# Mutating a helical minibinder against a bacterial F420-dependent oxidoreductase

The starting design is a 63-residue minibinder that lays two helices against a bacterial PPOX class F420-dependent oxidoreductase of the TIGR03668 family.

Target sequence: MTARDRGASRDTARGDALGPEARDVLDRHRVAHLATADRGGVPHVVPLCYARDGDMLYFVIDAKPKRRTGTALKRMRNLLENPAVALVVDDYDEDWTRLAYVLVHGRAAVVTDATEARRALGALRAKYPQYRAMDLDGPEHPVVRVSVEHVHLWRAS

Starting binder: NEESEEEEEKEEIIKVLLKQFIEEVKKVSKKAKKKGSKKEALAEIKYALSVILTLAKMFLNEQ

This is the structural model for those sequences.
């Protein structure tokens, strides 16, 4: 069975990318895997916590400055060089008739609007209680927006 | 020639960050003309610049 049978109806230039089922799946999952690439197309994939607000997905640079090394830095370098990103959440089950995933293609940008950043952080704190105890307000912890361009919902059955 | 390529990558990242700042200033300027609040506009620009600085510092501390 192909994802086309169960996925979003189509990509559109209007930006109406997330249907209700995809939104529900994205809201229920706690960890997504984000793919970024440098200018040369070298891929990089890491897990992250994220939250949805409308047709946008957000994450925050939650590490303190001294901890912004390695994969955290590479992800940021990649998305600044190449805003094209992909994000996947999936259900694995030993009963393979229950397999599913949601694949998002989009563009990443750093949020430079304080109101949007505050709203995004609010969505993240609503989803992850752990963020409520962290001092993440303000520009020292930038927020990244993923603008959804295409959604592919796949189910085995 | 890796060192030269790395410096070009950093320059391109700085250009992206500066372009994003310019676009934010343009947007805030249009909004301020409609509302007439210079203090609110300056606060928005300060936030955007602070974000840009944070990101630049990440690359300066790259090891």
């Amino acid at each position: 069975m192909t994802a086309r049978d169960r996925g979003a109806s189509r990509d559109t230039a209007r930006g109406d990318a997330l249907g209700p089922e995809a939104r529900d799946v994205l809201d229920r999952h706690r960890v997504a895997h984000l793919a970024t690439a440098d200018r040369g197309g070298v891929p990089h994939v890491v897990p992250l916590c994220y939250a949805r607000d409308g047709d946008m997905l957000y994450f925050v640079i939650d590490a303190k400055p001294k901890r912004r090394t390695g994969t955290a830095l590479k992800r940021m370098r990649n998305l600044l060089e190449n805003p094209a990103v992909a994000l996947v959440v999936d259900d694995y089950d030993e009963d393979w008739t229950r397999l599913a995933y949601v694949l998002v293609h989009g563009r990443a940008a750093v949020v430079t609007d304080a109101t949007e950043a505050r709203r995004a952080l609010g969505a993240l704190r609503a989803k992850y209680p752990q963020y409520r105890a962290m001092d993440l307000d303000g520009p020292e912890h930038p927020v990244v927006r993923v603008s959804v361009e295409h959604v592919h919902l796949w189910r085995a059955s | 020639n890796e060192e030269s390529e790395e410096e070009e990558e950093k320059e391109e990242i700085i250009k992206v960050l500066l372009k994003q700042f310019i676009e934010e200033v343009k947007k805030v300027s249009k909004k301020a003309k409609k509302k007439g609040s210079k203090k609110e506009a300056l606060a928005e620009i300060k936030y955007a610049l602070s974000v840009i600085l944070t990101l630049a510092k990440m690359f300066l501390n790259e090891q």

Helix 2 supplies most of the interface. Its Tyr47, Ser50, Val51 and Thr54 follow the target loop from Gly138 to Pro142, while its Met58 and Phe59 meet the target helix bearing Leu73, Met76, Arg77 and Leu80. Helix 1 runs alongside, with its Ile13 and Leu17 against target Leu80 and its Glu9 and Glu24 near target Glu81 and Asp113, respectively.

All structures and rankings here are predictions, with no affinity measurements behind them. Each step mutates the parent, meaning the best design so far.

## Step 1: V51K

Val51, midway along binder helix 2, rests against target Pro139 and Pro142. With lysine there, the design ranks far lower and the mutation is dropped. The binder can no longer be placed reliably, so there are no new contacts to inspect. Most likely a long, charged side chain cannot be accommodated against the nonpolar proline rings.

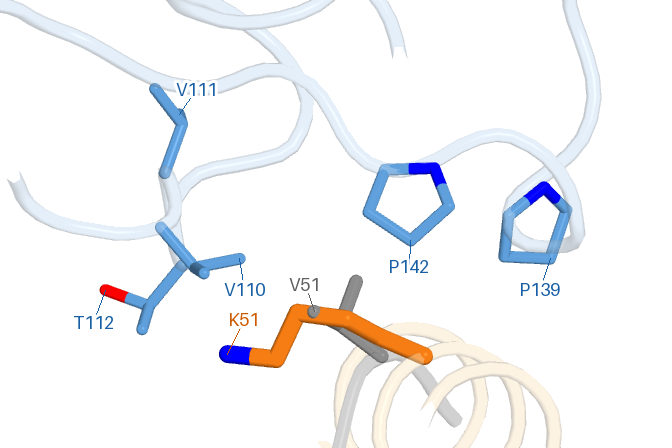
V51K beside target Val110, Thr112, Pro139 and Pro142, with the old side chain in gray, the new one in orange and target residues in blue. The close-ups each come from a single predicted structure, whose polar contacts are dashed; a bond that most other predictions lack is treated as absent in the text.

## Step 2: L49A

Leu49 is also on helix 2, but has no consistent contact with the target. The mutant ranks level with the parent, which stays. Alanine finds no partner either, suggesting that this side chain has little to do with recognition.

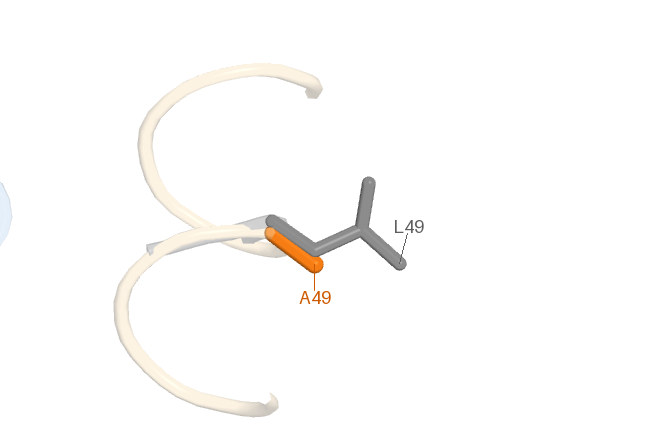
L49A, with no target residue near enough to be drawn.

## Step 3: E24I+F59D

On helix 1, Glu24 touches and hydrogen-bonds to target Thr112, close to the like-charged Asp113. On helix 2, Phe59 covers target Leu73, Met76, Arg77 and Leu80. The pair ranks lower and is set aside.

Ile24 still touches target Thr112, without the hydrogen bond, and Asp59 exchanges the ring's packing for a salt bridge to target Arg77. Elsewhere, binder Glu12 pairs with target Arg39, and binder Val51 loses target Pro142. Putting a carboxylate on a largely hydrophobic patch plausibly costs more than the salt bridges return, though the two mutations cannot be separated here.

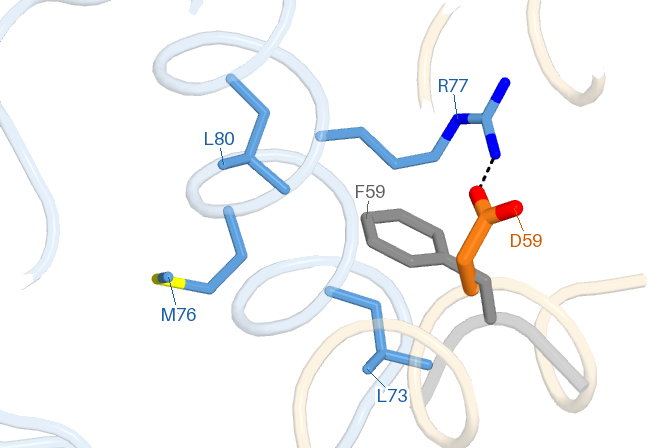
F59D with target Leu73, Met76, Arg77 and Leu80.

## Step 4: V16K

Val16 on helix 1 only grazes target Leu80. The ranking hardly moves, and valine stays. Lys16 hydrogen-bonds to the backbone of target Leu80 and Glu81, and binder Gln20 gains a hydrogen bond to the backbone of target Val110. Such bonds replace ones to water, which may be why they bring no net gain.

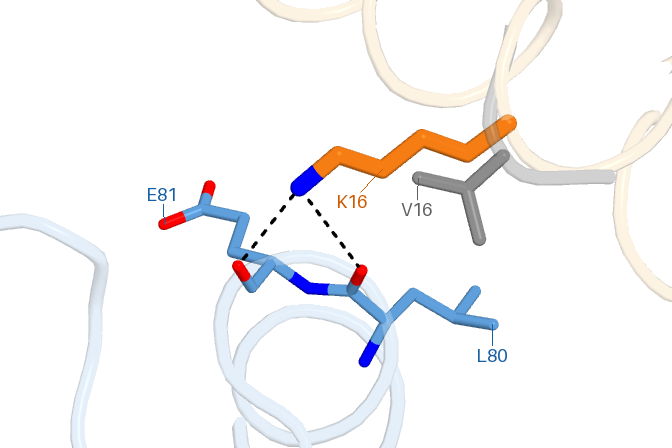
V16K next to target Leu80 and Glu81.

## Step 5: E62Q

Glu62, in the binder's tail, leans on target Leu73 and forms a salt bridge with Arg77. The neutral amide ranks about the same and is not kept. Gln62 holds no lasting contact, so the original bridge seems to be worth little, as is common near a mobile chain end.

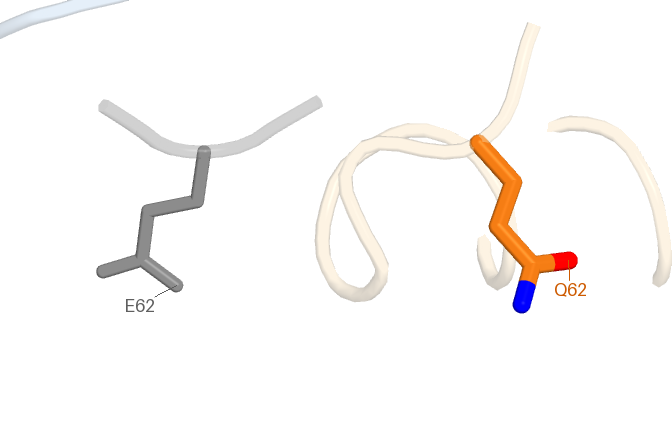
E62Q, with the old binder superimposed on the new pose and no target residue close enough to draw.

## Step 6: E9R

Glu9, early in helix 1, places its negative charge near that of target Glu81. This mutant ranks higher and becomes the parent.

Arg9 lies against target Arg39, and binder Glu6 gains a salt bridge to target Arg77. Binder Glu44 also no longer sits close to target Asp113. Relief of repulsion between acids is a reasonable explanation, helped perhaps by the new bridge. The electrostatics are mixed, however, since Arg9 has like-charged neighbors of its own in target Arg39 and Arg77.

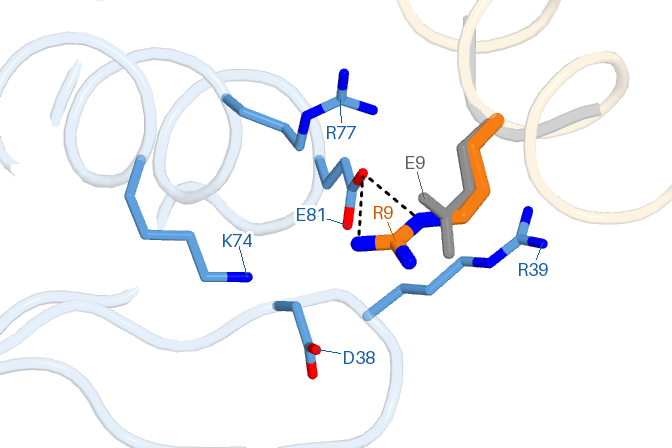
E9R among target Asp38, Arg39, Lys74, Arg77 and Glu81.

## Step 7: I13L

Ile13 on helix 1 nestles against target Arg77, Leu80 and Glu81. Its isomer leaves the rank essentially unchanged, and the parent stands. Leu13 reaches the same residues, so this site appears indifferent to where the side chain branches.

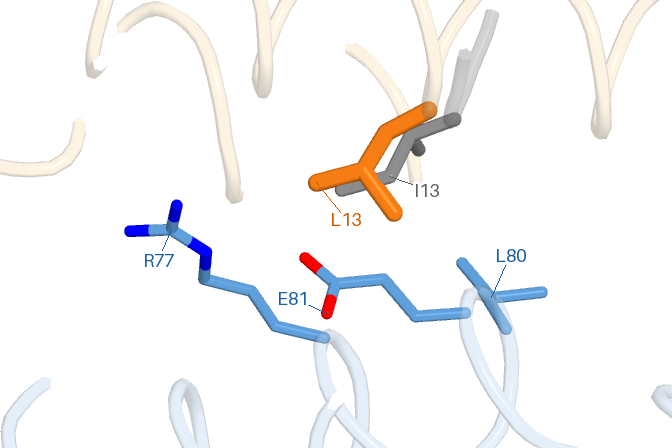
I13L against target Arg77, Leu80 and Glu81.

## Step 8: Y47L

Tyr47 on helix 2 spans two target segments, touching Thr112, Asp113, Ala114 and Ala117 on one side and Gly138 and Pro139 on the other. The leucine variant ranks far lower, so tyrosine stays.

Leu47 reaches only target Ala114 and Pro139. Contacts shift elsewhere too: binder Val51 trades target Pro142 for Thr112, and binder Ile13 and Met58 lose target Glu81 and Met76, respectively. A broad, flat ring probably fills this space and seats the helix in a way that leucine cannot.

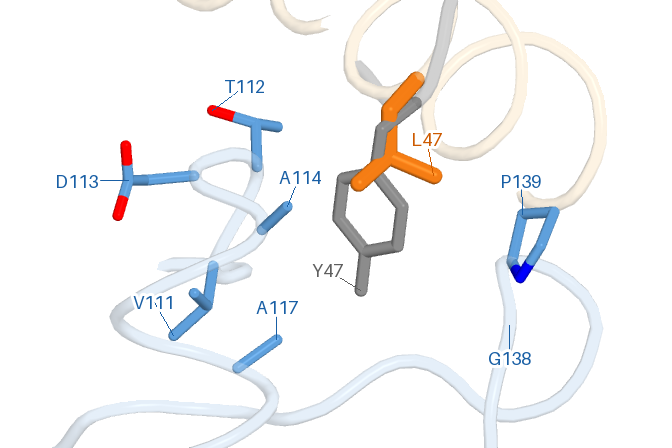
Y47L with target Val111 through Ala114, Ala117, Gly138 and Pro139.

## Step 9: E12D

Glu12 on helix 1 makes only glancing contact with target Arg39. Shortening it gives a comparable rank, and the mutation is not carried forward. Asp12 does form a salt bridge with that arginine, but an ion pair at the rim is probably too well screened by solvent to matter much.

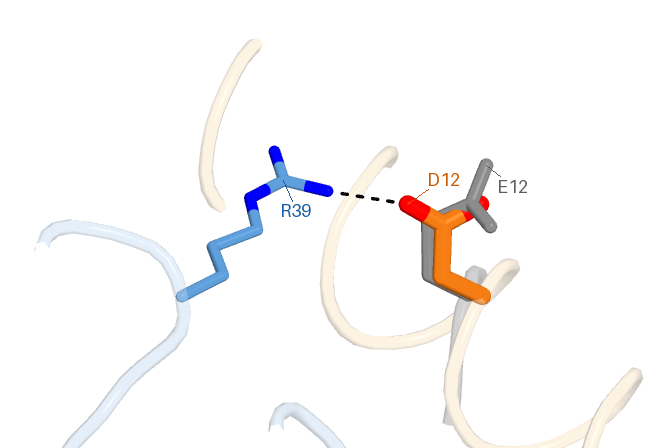
E12D beside target Arg39.

## Step 10: I13L+E62D

In this parent, Ile13 contacts target Arg77, Leu80 and Glu81, while the tail's Glu62 touches target Leu73. The double mutant ranks alongside the parent and does not replace it. Both new side chains keep their predecessors' partners, as one might expect of such conservative exchanges.

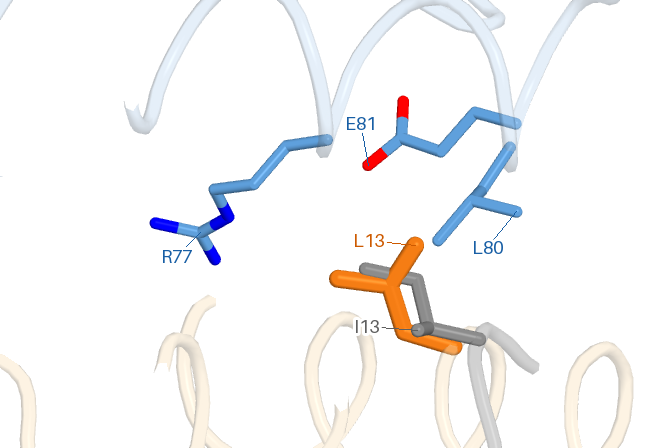
The I13L mutation of this pair, with target Arg77, Leu80 and Glu81.

## Step 11: E24R

Binder Glu24 rests on target Thr112 and hydrogen-bonds to it, with the acidic Asp113 nearby. Reversing the charge produces a design that ranks higher, and E24R joins E9R in the parent.

Arg24 gives up the hydrogen bond but lies along target Thr112 and Asp113, forming a salt bridge with the latter. Turning a repulsion into an attraction probably explains the gain, and would distinguish this from step 9, where a bridge is merely added. It comes even though binder Tyr47 loses target Ala117 and binder Glu62 loses target Leu73.

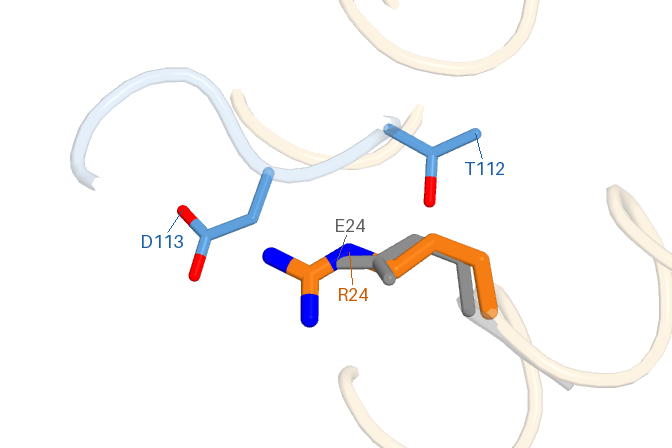
E24R next to target Thr112 and Asp113.

## Step 12: S50G

Ser50 on helix 2 sits against target Pro139. Removing its side chain makes no real difference to the rank, and serine is retained. Gly50 just brushes the proline, while binder Tyr47 and Glu62 regain target Ala117 and Leu73, respectively. Either the serine contributes little or these small changes cancel.

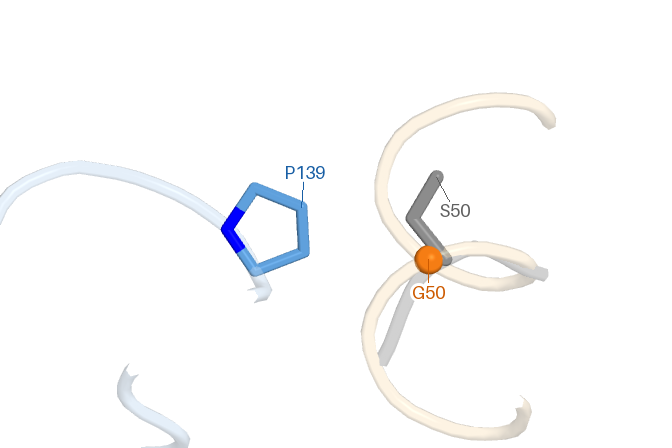
S50G beside target Pro139.

## Step 13: Q20I+F59I

Gln20 on helix 1 skims target Leu80 and Val110, and Phe59 on helix 2 lies across target Leu73, Met76, Arg77 and Leu80. Together the mutations rank higher, and both pass into the parent.

Ile20 makes only faint contact with target Leu80 and Thr112, and Ile59 keeps just Arg77 and Leu80 of the ring's partners. These contacts do not explain the improvement, and neither mutation is tested alone. Unlike the aspartate of step 3, isoleucine does at least keep position 59 nonpolar.

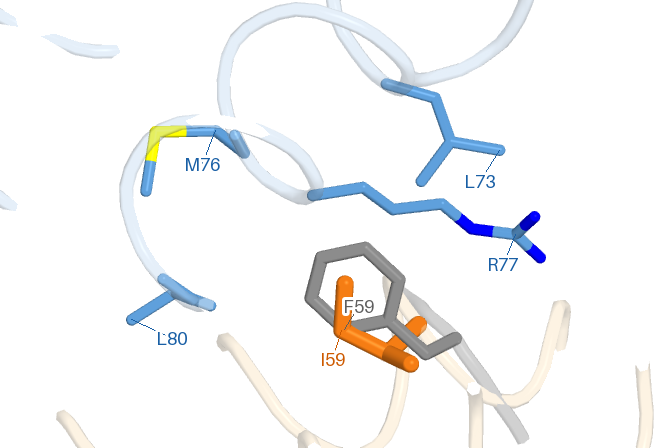
F59I with target Leu73, Met76, Arg77 and Leu80.

## Step 14: Y47L+T54Y

Binder Tyr47 now contacts target Thr112, Asp113, Ala114 and Pro139. Two turns along, Thr54 hydrogen-bonds to the backbone of target Pro139 and touches Glu140 and Pro142. The combination ranks far lower and is discarded.

Tyr54 spreads over target Pro65, Arg68, Pro139, Glu140 and Pro142, exchanging the backbone hydrogen bond for one to Arg68, and binder Arg9 pairs with target Asp38. But Leu47 retains only target Ala114, and binder Val51 and Ile59 lose target Pro142 and Leu80, respectively. Given step 8, Y47L could account for the whole drop; T54Y does not rescue it, and its own effect is unknown.

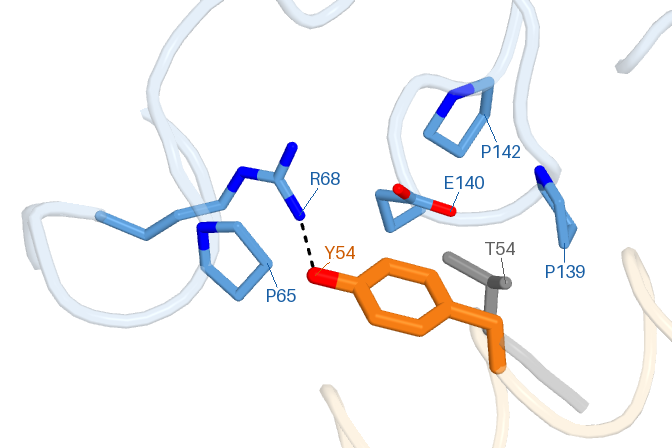
T54Y among target Pro65, Arg68, Pro139, Glu140 and Pro142.

## Step 15: Y47V+L55I

Binder Tyr47 links the target's Thr112 to Ala114 stretch with Pro139, while Leu55, on the same helix, meets target Val110 and Pro142. This design ranks lower, leaving the parent in place.

Val47 touches only target Ala114, and binder Val51 again loses target Pro142. Ile55 keeps the leucine's partners and adds target Met76. The missing ring is the likelier cause, although L55I is not isolated.

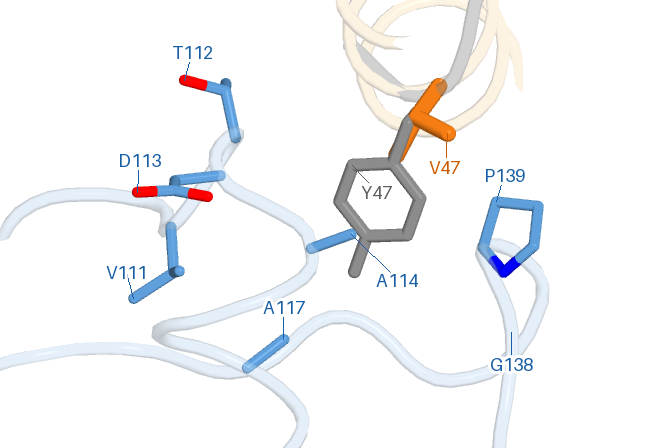
Y47V with target Val111 through Ala114, Ala117, Gly138 and Pro139.

## Step 16: I13L

Binder Ile13 still meets target Arg77, Leu80 and Glu81, now in a parent carrying Ile20, Arg24 and Ile59. The result is a near tie in rank, so isoleucine remains. Leu13 keeps the same partners. Binder Val16, Leu55 and Met58 pick up target Leu80, Met76 and Ala72, respectively, while binder Ile59 loses target Arg77 and Leu80. Packing seems simply to be redistributed.

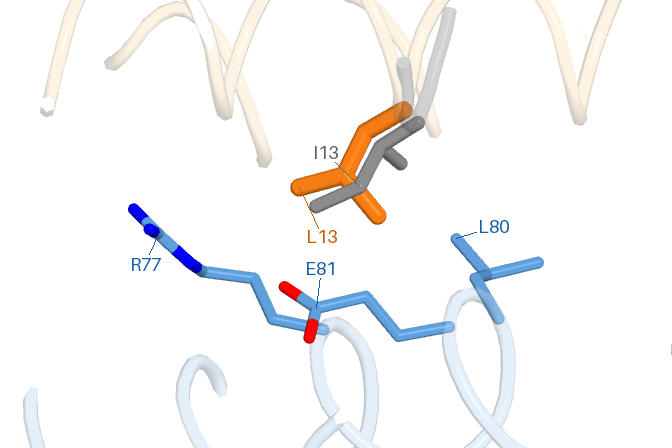
I13L alongside target Arg77, Leu80 and Glu81.

## Step 17: Q63N

Gln63, the binder's C-terminal residue, lightly touches target Pro65 and Lys66. Asparagine ranks much the same and is not adopted. It brushes those residues plus target Arg68 and Thr69, all probably too loosely to count.

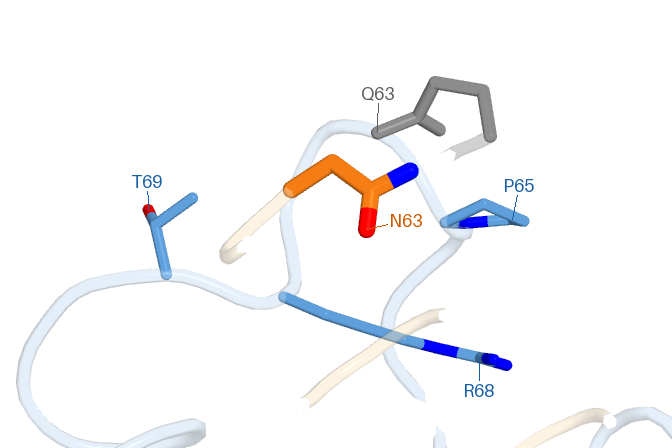
Q63N near target Pro65, Arg68 and Thr69, with the old binder superimposed on the new pose.

## Step 18: Y47F

Binder Tyr47 lies against target Thr112, Asp113, Ala114 and Pro139, and this mutation removes its hydroxyl. The variant ranks on a par with the parent, which is kept. Phe47 preserves those contacts and adds target Ala117 and Gly138. Set beside the leucine and valine variants, this argues that the aromatic ring matters and the hydroxyl is dispensable.

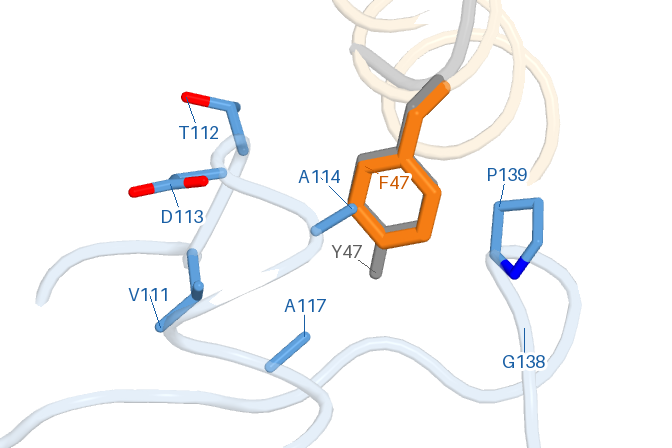
Y47F with target Val111 through Ala114, Ala117, Gly138 and Pro139.

## Step 19: I13E+Q63L

Binder Ile13 rests on target Arg77, Leu80 and Glu81, and the terminal Gln63 grazes target Pro65 and Lys66. There is no appreciable change in rank, and neither mutation is kept.

Glu13 maintains the packing and forms a salt bridge with target Arg77, but also approaches the like-charged Glu81, so attraction and repulsion may cancel. Leu63 has no stable partner. Binder Val16 gains target Leu80, while binder Ile59 loses target Arg77.

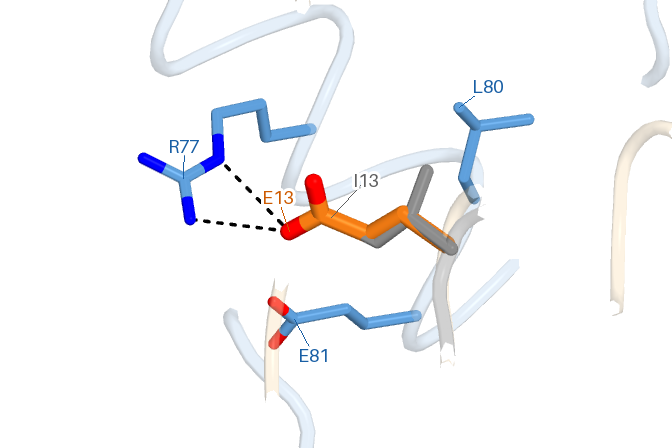
I13E with target Arg77, Leu80 and Glu81.

## The resulting design and what the target wants

The best design is the parent from step 13, E9R+Q20I+E24R+F59I. It ranks far higher than the start, and its interface is predicted with confidence. In this model, binder Arg9 forms a salt bridge with target Glu81, though it lies near the target's positive Lys74 and Arg77.

Final binder: NEESEEEERKEEIIKVLLKIFIERVKKVSKKAKKKGSKKEALAEIKYALSVILTLAKMILNEQ

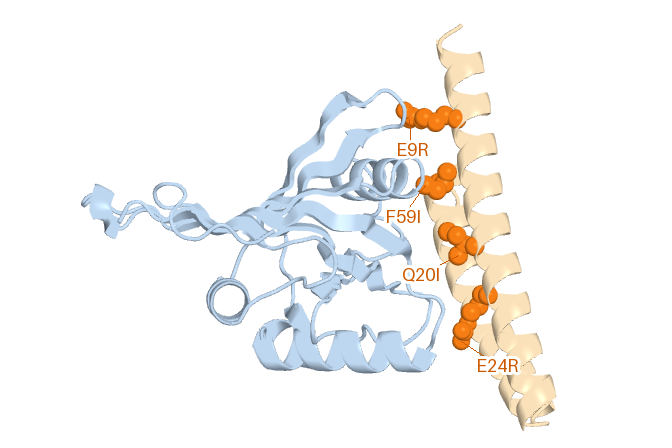
The whole final complex, with the target in pale blue, the binder in pale orange and side chains that differ from the start as orange spheres.

The predictions favor an interface built on binder helix 2. Position 47 needs an aromatic ring, tyrosine or phenylalanine, between the target's Thr112 to Ala114 stretch and Pro139. Position 51 suits a compact nonpolar residue such as valine against target Pro139 and Pro142. Binder Thr54 adds a hydrogen bond to the target backbone, and binder Leu17, Leu55, Met58 and Ile59 supply hydrophobic packing, though none is tested alone, and Ile59 is favored only as a pair with Ile20.

On helix 1, the predictions favor arginine over glutamate at positions 9 and 24, near target Glu81 and Asp113. Binder positions 12, 13, 16, 49, 50, 62 and 63 tolerate the mutations tried, and extra polar contacts there bring no clear predicted gain. The things to avoid are an aliphatic residue in place of the ring at 47, lysine at 51, acids at 9 and 24 and, less certainly, an acid on the hydrophobic patch beneath 59.